Researcher: The target is a DUF424 family protein from Thermoprotei.

Target sequence: MTNPLRCYYYPNIALSSTCIVVEERWCYVKVHRKGRDVLVAVCDEALLGREIQAGDLRLRVKEEFYGGVRVRVSEIASYLEEATIVNALGNDVVSELAKLIEVVMDAAVDIGGVLHVQLLLR

Starting nanobody, numbered sequentially along the chain: QVQLVESGGGSVQAGGSLRLSCAASGYISSDDILAWFRQAPGKGDERVAVIYGQTDVRNYADSVKGRFTISQDNAKNTVYLQMNSLKPEDTALYYCASADLSLSGSFDTNWGQGTQVTVSS

A model of the two together, with the target as the first chain:
């Protein structure tokens, strides 16, 4: 599998020949519908199918819940328009949500070094 | 199945106060998400106030911040919305919601039918 690092050259940065590398961050998004609820489950790519150790508990990151389409972390915002509930697991996806929704970092909990947030949007 | 029933709505002059109650017919965990929403005529739903039970964080819409307070009384299975300094633009149908969201991915939400609040100039 290739990791698509993008290299950007900015000609107006005349004192440096450096390529600015932008790392692509990926996540999985799965939409669950039940009655009026539209739950968007999103997790960092690296977490899917793994277990998180939280004290004496081992919590599995279930493919049946998070294992949807693979998208860029920057694309999560488009899923929020129809979402009534968000369940986000992972430091990358939680950090991206925090740019969009003020309360995210306050409502997030740390589970074995992994941020998790659940929000009721509408 | 939890049923939510709102009360305390009514008519009030601008600058006045009201306290809304939302009684639950079943168990509400202290970890649940509890919220108040409103729907004004000709507008979409707005999330007014929310308690994130796991962290005990309270969050409010910018339009009501400093004027409204969400609270709960677990012994009475009741969620409250204290509304102070009411404005005509606060006129809406107010309804409560609860969400039991598991870490394993299951979820269960409950919605009340609402109580009308009318604020006159």
């Amino acid at each position: 599998m290739t990791n698509p690092l993008r290299c950007y050259y900015y000609p107006n940065i005349a004192l440096s020949s450096t390529c600015i590398v932008v790392e692509e961050r990926w996540c999985y998004v799965k939409v669950h519908r039940k009655g009026r609820d539209v739950l968007v489950a999103v997790c960092d790519e690296a977490l899917l199918g793994r277990e998180i150790q939280a004290g004496d508990l081992r919590l599995r990151v279930k493919e049946e819940f998070y294992g949807g389409v693979r998208v860029r972390v920057s694309e999560i915002a488009s899923y929020l328009e129809e979402a009534t509930i968000v369940n986000a697991l992972g430091n990358d996806v939680v950090s991206e949500l925090a740019k969009l929704i003020e309360v995210v970092m306050d409502a997030a909990v740390d589970i074995g070094g992994v941020l998790h947030v659940q929000l009721l949007l509408r | 199945q939890v049923q939510l029933v709102e009360s305390g709505g009514g008519s009030v002059q601008a600058g006045g106060s009201l306290r809304l109650s939302c009684a639950a017919s079943g168990y509400i965990s202290s970890d649940d998400i509890l919220a108040w929403f409103r729907q004004a005529p000709g507008k979409g739903d707005e999330r007014v106030a929310v308690i994130y039970g796991q962290t005990d964080v309270r969050n409010y819409a910018d339009s009501v911040k400093g004027r409204f307070t969400i609270s709960q009384d677990n012994a009475k299975n009741t969620v409250y919305l204290q509304m102070n300094s009411l404005k005509p633009e606060d006129t809406a149908l107010y309804y409560c919601a609860s969400a039991d969201l598991s870490l394993s991915g299951s979820f269960d939400t409950n919605w009340g039918q609402g109580t009308q609040v009318t604020v006159s100039s």

Modeller: The structures here are computed, and every effect on binding is a prediction drawn from them, not a measurement.

Researcher: The first round makes G105E in the binder's CDR3 loop. What happens?

Modeller: Predicted binding is essentially unchanged. G105 only grazes target F65, whereas E105 forms a salt bridge with target K62, and binder D108 gains one with target K34. The cost of pulling those charges away from water may offset their attraction. The starting sequence remains the working design.

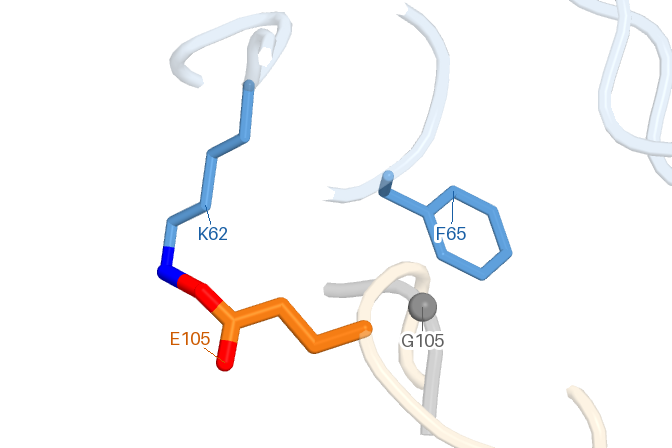
G105E beside target K62 and F65, with the old side chain in gray, the new one in orange and target residues in blue. Here and below, any dashes link polar atoms that lie close in one sampled model; the text follows the consensus of the predictions, so the two can differ.

Researcher: What about I28L, in CDR1?

Modeller: It ranks about the same, so I28 stays. Neither isoleucine nor leucine keeps up a contact with the target, which probably explains why rearranging this side chain's branches matters so little.

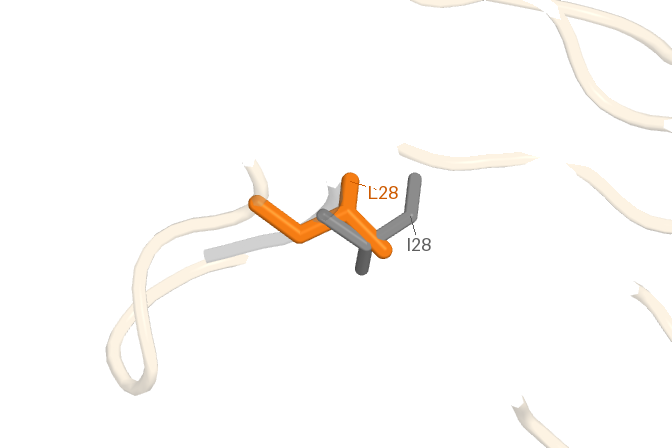
I28L, with no target residue near enough to be drawn.

Researcher: How does F107E in CDR3 fare?

Modeller: Predicted binding is greatly reduced, and the change is dropped. F107 lies against target H32, K34, D37 and L39, with a backbone hydrogen bond to K34. With glutamate, the binder cannot be placed reliably, so there are no new contacts to read. Plausibly, losing the ring removes a broad packing surface while bringing a negative charge near target D37.

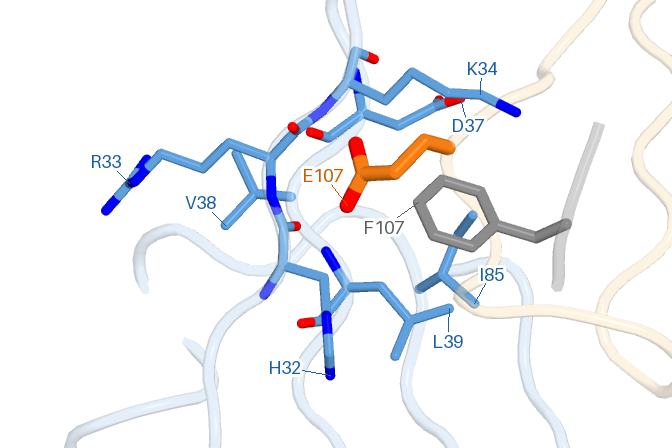
F107E laid onto the earlier design's pose, with target residues including H32, K34, D37 and L39.

Researcher: And L103G, in the same loop?

Modeller: The predicted effect is neutral, and L103 is retained. The leucine only brushes target I111, H116 and Q118. Glycine has no lasting contact, while binder I33 picks up target L119. Those light leucine contacts seem to contribute little in this design.

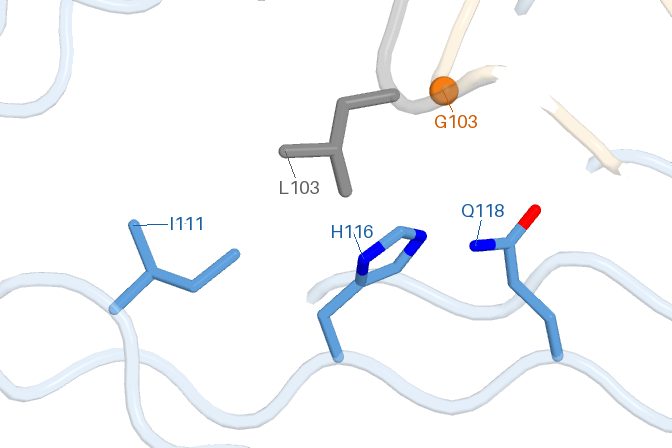
L103G near target I111, H116 and Q118.

Researcher: What does T109F do, toward the end of CDR3?

Modeller: It ranks worse, so threonine stays. T109 rests against target D37 and hydrogen-bonds to it. Phenylalanine still touches D37 and reaches target I85 and L120, but it has no hydroxyl for that bond, and binder L101 loses its contact with I85. The added nonpolar packing apparently fails to repay those losses.

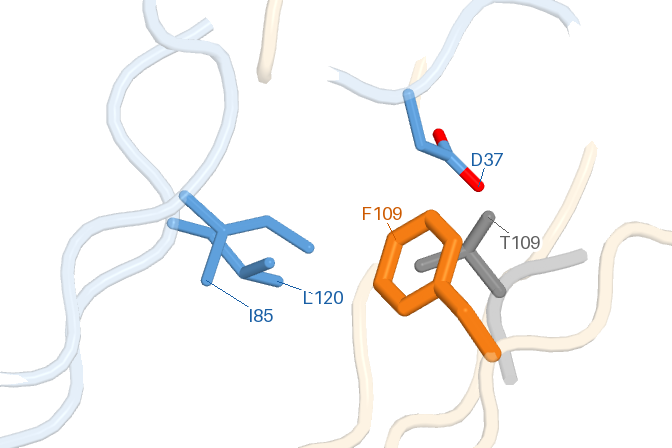
T109F with target D37, I85 and L120.

Researcher: Next is A35L, in CDR1.

Modeller: The predicted effect is strongly negative, and A35 is kept. Alanine just reaches target L120, while the leucine variant has no dependable bound arrangement. My inference is that there is too little room here for a larger side chain, either against the target or within the nanobody itself.

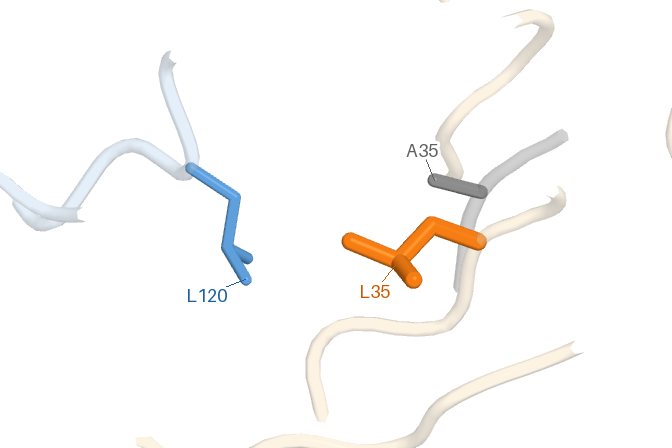
A35L next to target L120.

Researcher: How about V57A, in CDR2?

Modeller: Predicted binding is improved, and V57A enters the working design. Both valine and alanine sit against target D106, so the gains appear elsewhere: binder T55 now hydrogen-bonds to the backbone of D106, and binder L103 settles against target I111. Trimming the branched side chain may let CDR2 fit more closely against this helical part of the target.

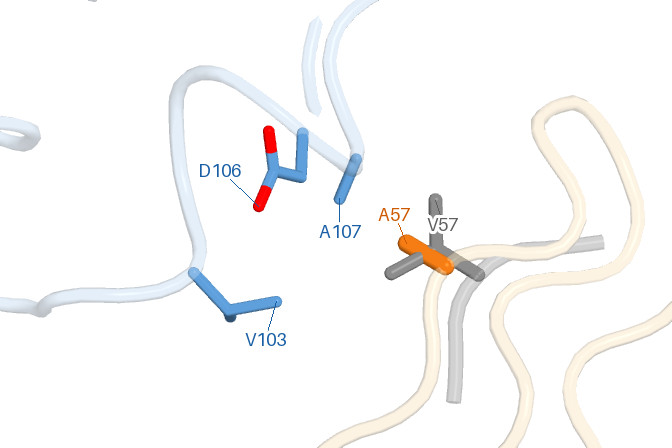
V57A with target V103, D106 and A107.

Researcher: What happens with R58F, right beside it?

Modeller: That ranks worse than the working design and is set aside. Arginine and phenylalanine both make only glancing contact with target V103, but binder Q54 loses its packing against target V109. A shift in CDR2 is possible, though the contacts at position 58 itself don't explain the result.

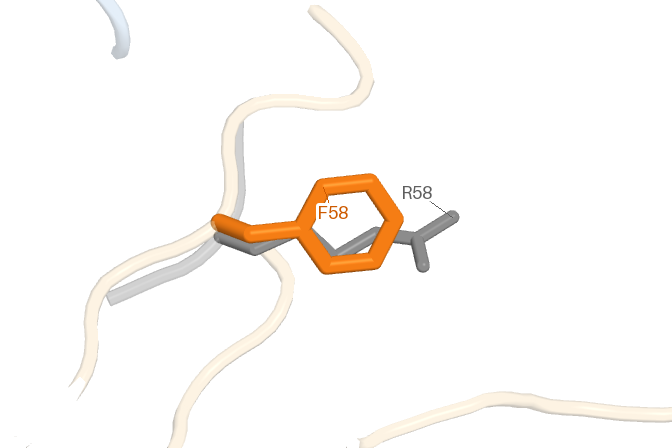
R58F, with no target residue close enough to show.

Researcher: Back in CDR3, what comes of L101W?

Modeller: The ranking hardly moves, so leucine remains. L101 contacts target I85 and Q118. Tryptophan lies against target H116 instead, and binder D100 gains a backbone hydrogen bond to Q118. This looks like a trade between contacts of similar worth.

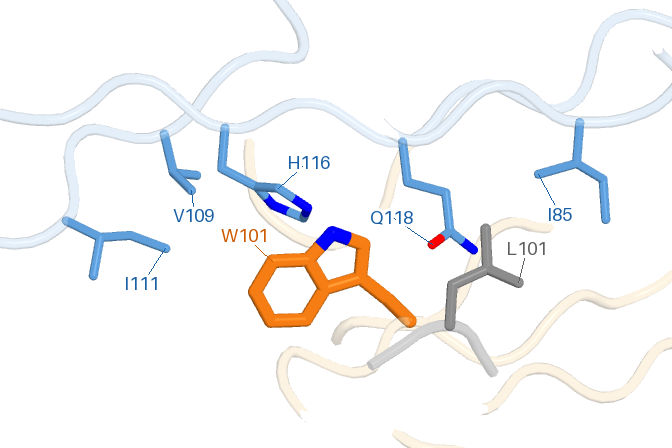
L101W among target I85, V109, I111, H116 and Q118.

Researcher: And A99V, near the start of CDR3?

Modeller: The predicted effect is positive, so the working design now carries A99V along with V57A. Alanine has no stable contact, but valine reaches target L120, and binder Y52 gains a hydrogen bond to that residue's backbone. Meanwhile binder L101 lets go of target I85, and binder L103 of target I111 and H116. A closer fit around the hydrophobic L120 seems to outweigh those losses.

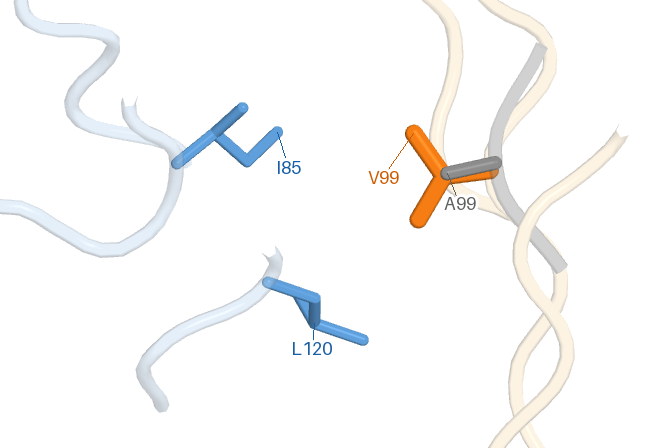
A99V with target I85 and L120.

Researcher: What does F107M do on that background?

Modeller: Predicted binding is reduced, and the change is not kept. In the working design, F107 touches target K34, D37, L39 and I85 and makes the backbone hydrogen bond to K34. Methionine adds target H32 and R33 but loses I85 and that bond. Elsewhere, binder I33 meets target Q118, and binder D100 and S102 gain backbone hydrogen bonds to target Q118 and N87, respectively. Despite these additions, a flexible chain may hold this site less well than a rigid ring.

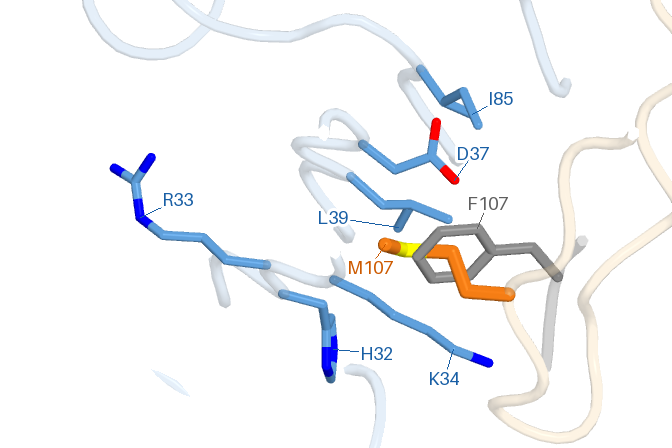
F107M against target H32, R33, K34, D37, L39 and I85.

Researcher: And F107D?

Modeller: It ranks worse, leaving the working design as it is. Aspartate gives up the ring's packing and the backbone bond to target K34, with no persistent contact of its own. Binder I33 gains target Q118, and binder S102 and L103 form backbone hydrogen bonds to target N87 and Y66, respectively, without making up the difference. A short acid presumably suits neither the nonpolar L39 nor the acidic D37 of the target.

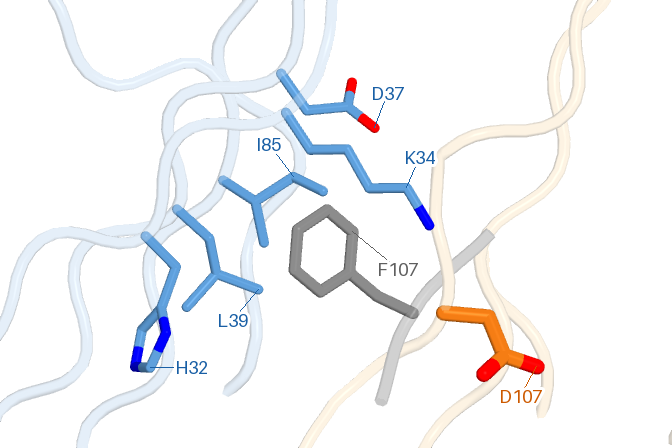
F107D with target H32, K34, D37, L39 and I85.

Researcher: How does L101F compare?

Modeller: Predicted binding is about the same, so L101 stays. Phenylalanine keeps leucine's contact with target Q118 and adds target H116, while binder I33 reaches Q118 and binder L103 regains target I111. The contacts don't explain why this extra packing brings no benefit.

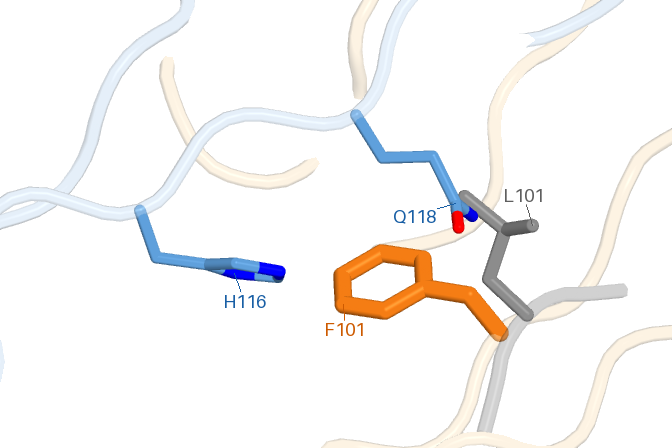
L101F beside target H116 and Q118.

Researcher: What is the result for F107Y?

Modeller: It ranks level with the working design and is not adopted. Tyrosine reproduces phenylalanine's contacts with target K34, D37, L39 and I85, including the backbone bond to K34. The shared ring appears to do the work, and the hydroxyl adds no hydrogen bond to the target.

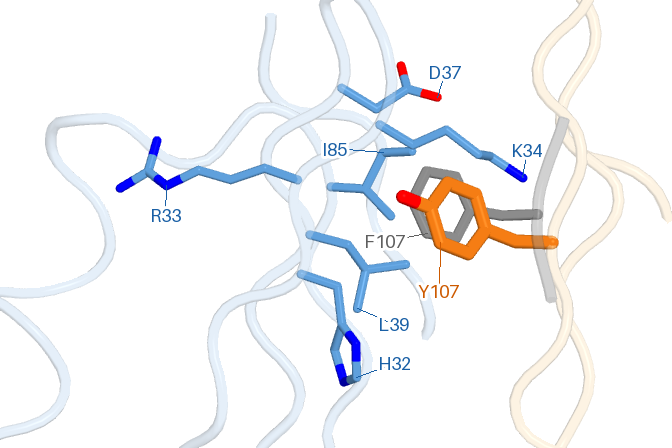
F107Y with target H32, R33, K34, D37, L39 and I85.

Researcher: And F107W?

Modeller: This ranks better, and W107 joins A57 and V99 in the working design. Tryptophan preserves the backbone bond to target K34 and the packing against K34, D37 and L39. It exchanges target I85 for H32 and F65, and adds a hydrogen bond to D37. The indole probably suits this site because it combines a broad aromatic face with an NH that can donate to the carboxylate.

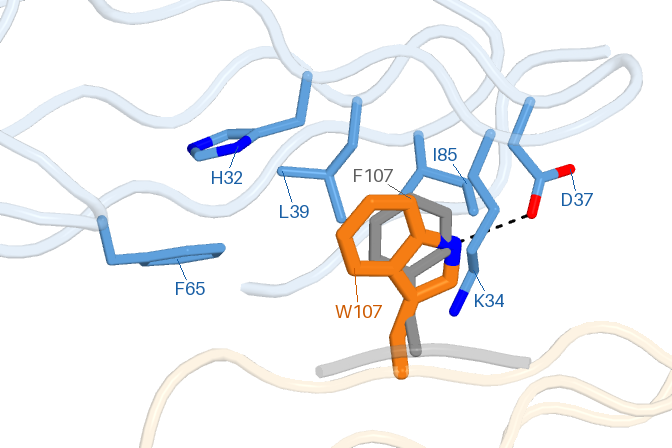
F107W among target H32, K34, D37, L39, F65 and I85.

Researcher: With V99 and W107 in place, what does L101W do?

Modeller: The predicted effect is again neutral, and leucine is retained. This time tryptophan keeps leucine's contact with target Q118 while adding target H116, and binder I33 also meets Q118. Position 101 seems to accommodate large hydrophobic side chains without rewarding their size.

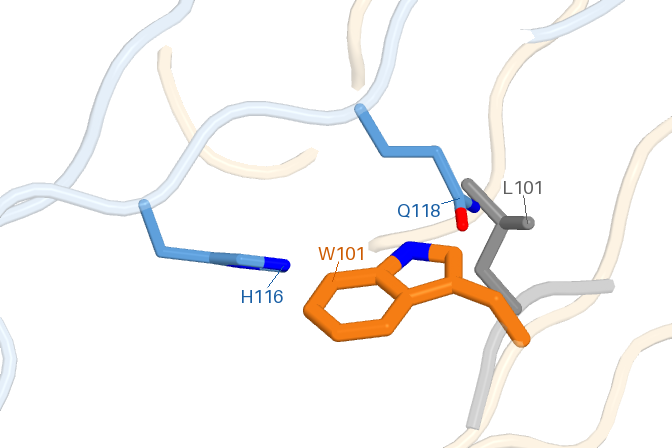
L101W near target H116 and Q118.

Researcher: And G105E on this working design?

Modeller: Predicted binding is effectively unchanged, so glycine stays. In place of glycine's faint contact with target F65, glutamate lies along target K62 and forms a salt bridge with it. As in the first round, the pairing may only repay the cost of desolvating and ordering the side chains.

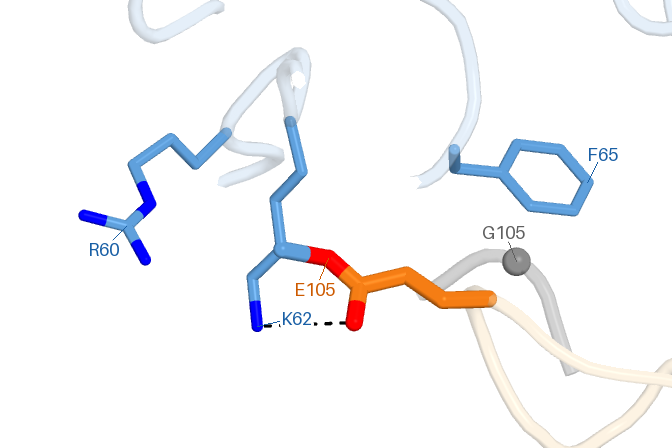
G105E with target R60, K62 and F65.

Researcher: Which design comes out best overall?

Modeller: The one carrying V57A, A99V and F107W. It ranks far better than the start, and its interface is predicted with confidence.

Final sequence: QVQLVESGGGSVQAGGSLRLSCAASGYISSDDILAWFRQAPGKGDERVAVIYGQTDARNYADSVKGRFTISQDNAKNTVYLQMNSLKPEDTALYYCASVDLSLSGSWDTNWGQGTQVTVSS

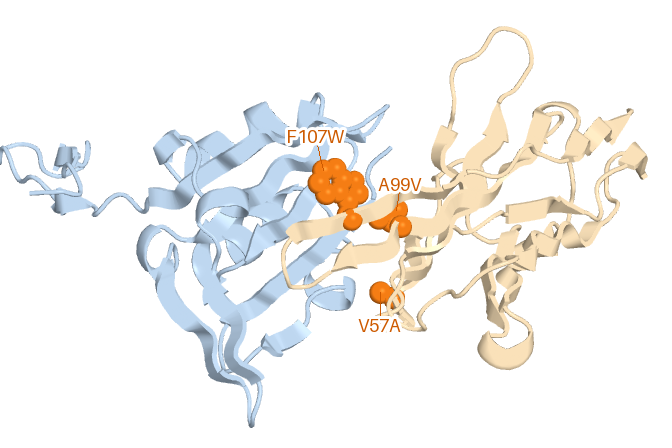
The whole final complex, with the target in pale blue, the binder in pale orange and the side chains changed by V57A, A99V and F107W as orange spheres.

Researcher: So what does this target want from a binder?

Modeller: The predictions favor an aromatic side chain at binder position 107, facing the target's strand residues H32, K34, D37 and L39. Tryptophan does best of those tried, with phenylalanine and tyrosine level behind it. Polar partners sit alongside: binder T109 hydrogen-bonds to target D37, and binder D108 pairs with target K34.

They also favor close hydrophobic packing around target L120, supplied by binder I33, F37 and V99, while binder R47 and Y52 hydrogen-bond to its backbone. Size matters position by position here, with valine preferred to alanine at 99 but alanine much preferred to leucine at 35.

In CDR2, a small side chain is favored at 57, where binder Y52, T55, A57 and N59 together cover target V103, D106 and A107. In the modelled framework, binder D45 and K65 form salt bridges with target R36 and E102, respectively, though no round tests their value.

The predictions argue against acids or methionine at 107, leucine at 35, and phenylalanine in place of T109 or R58. Larger rings at 101 and a salt bridge from 105 are tolerated, but their new contacts bring no gain in predicted binding.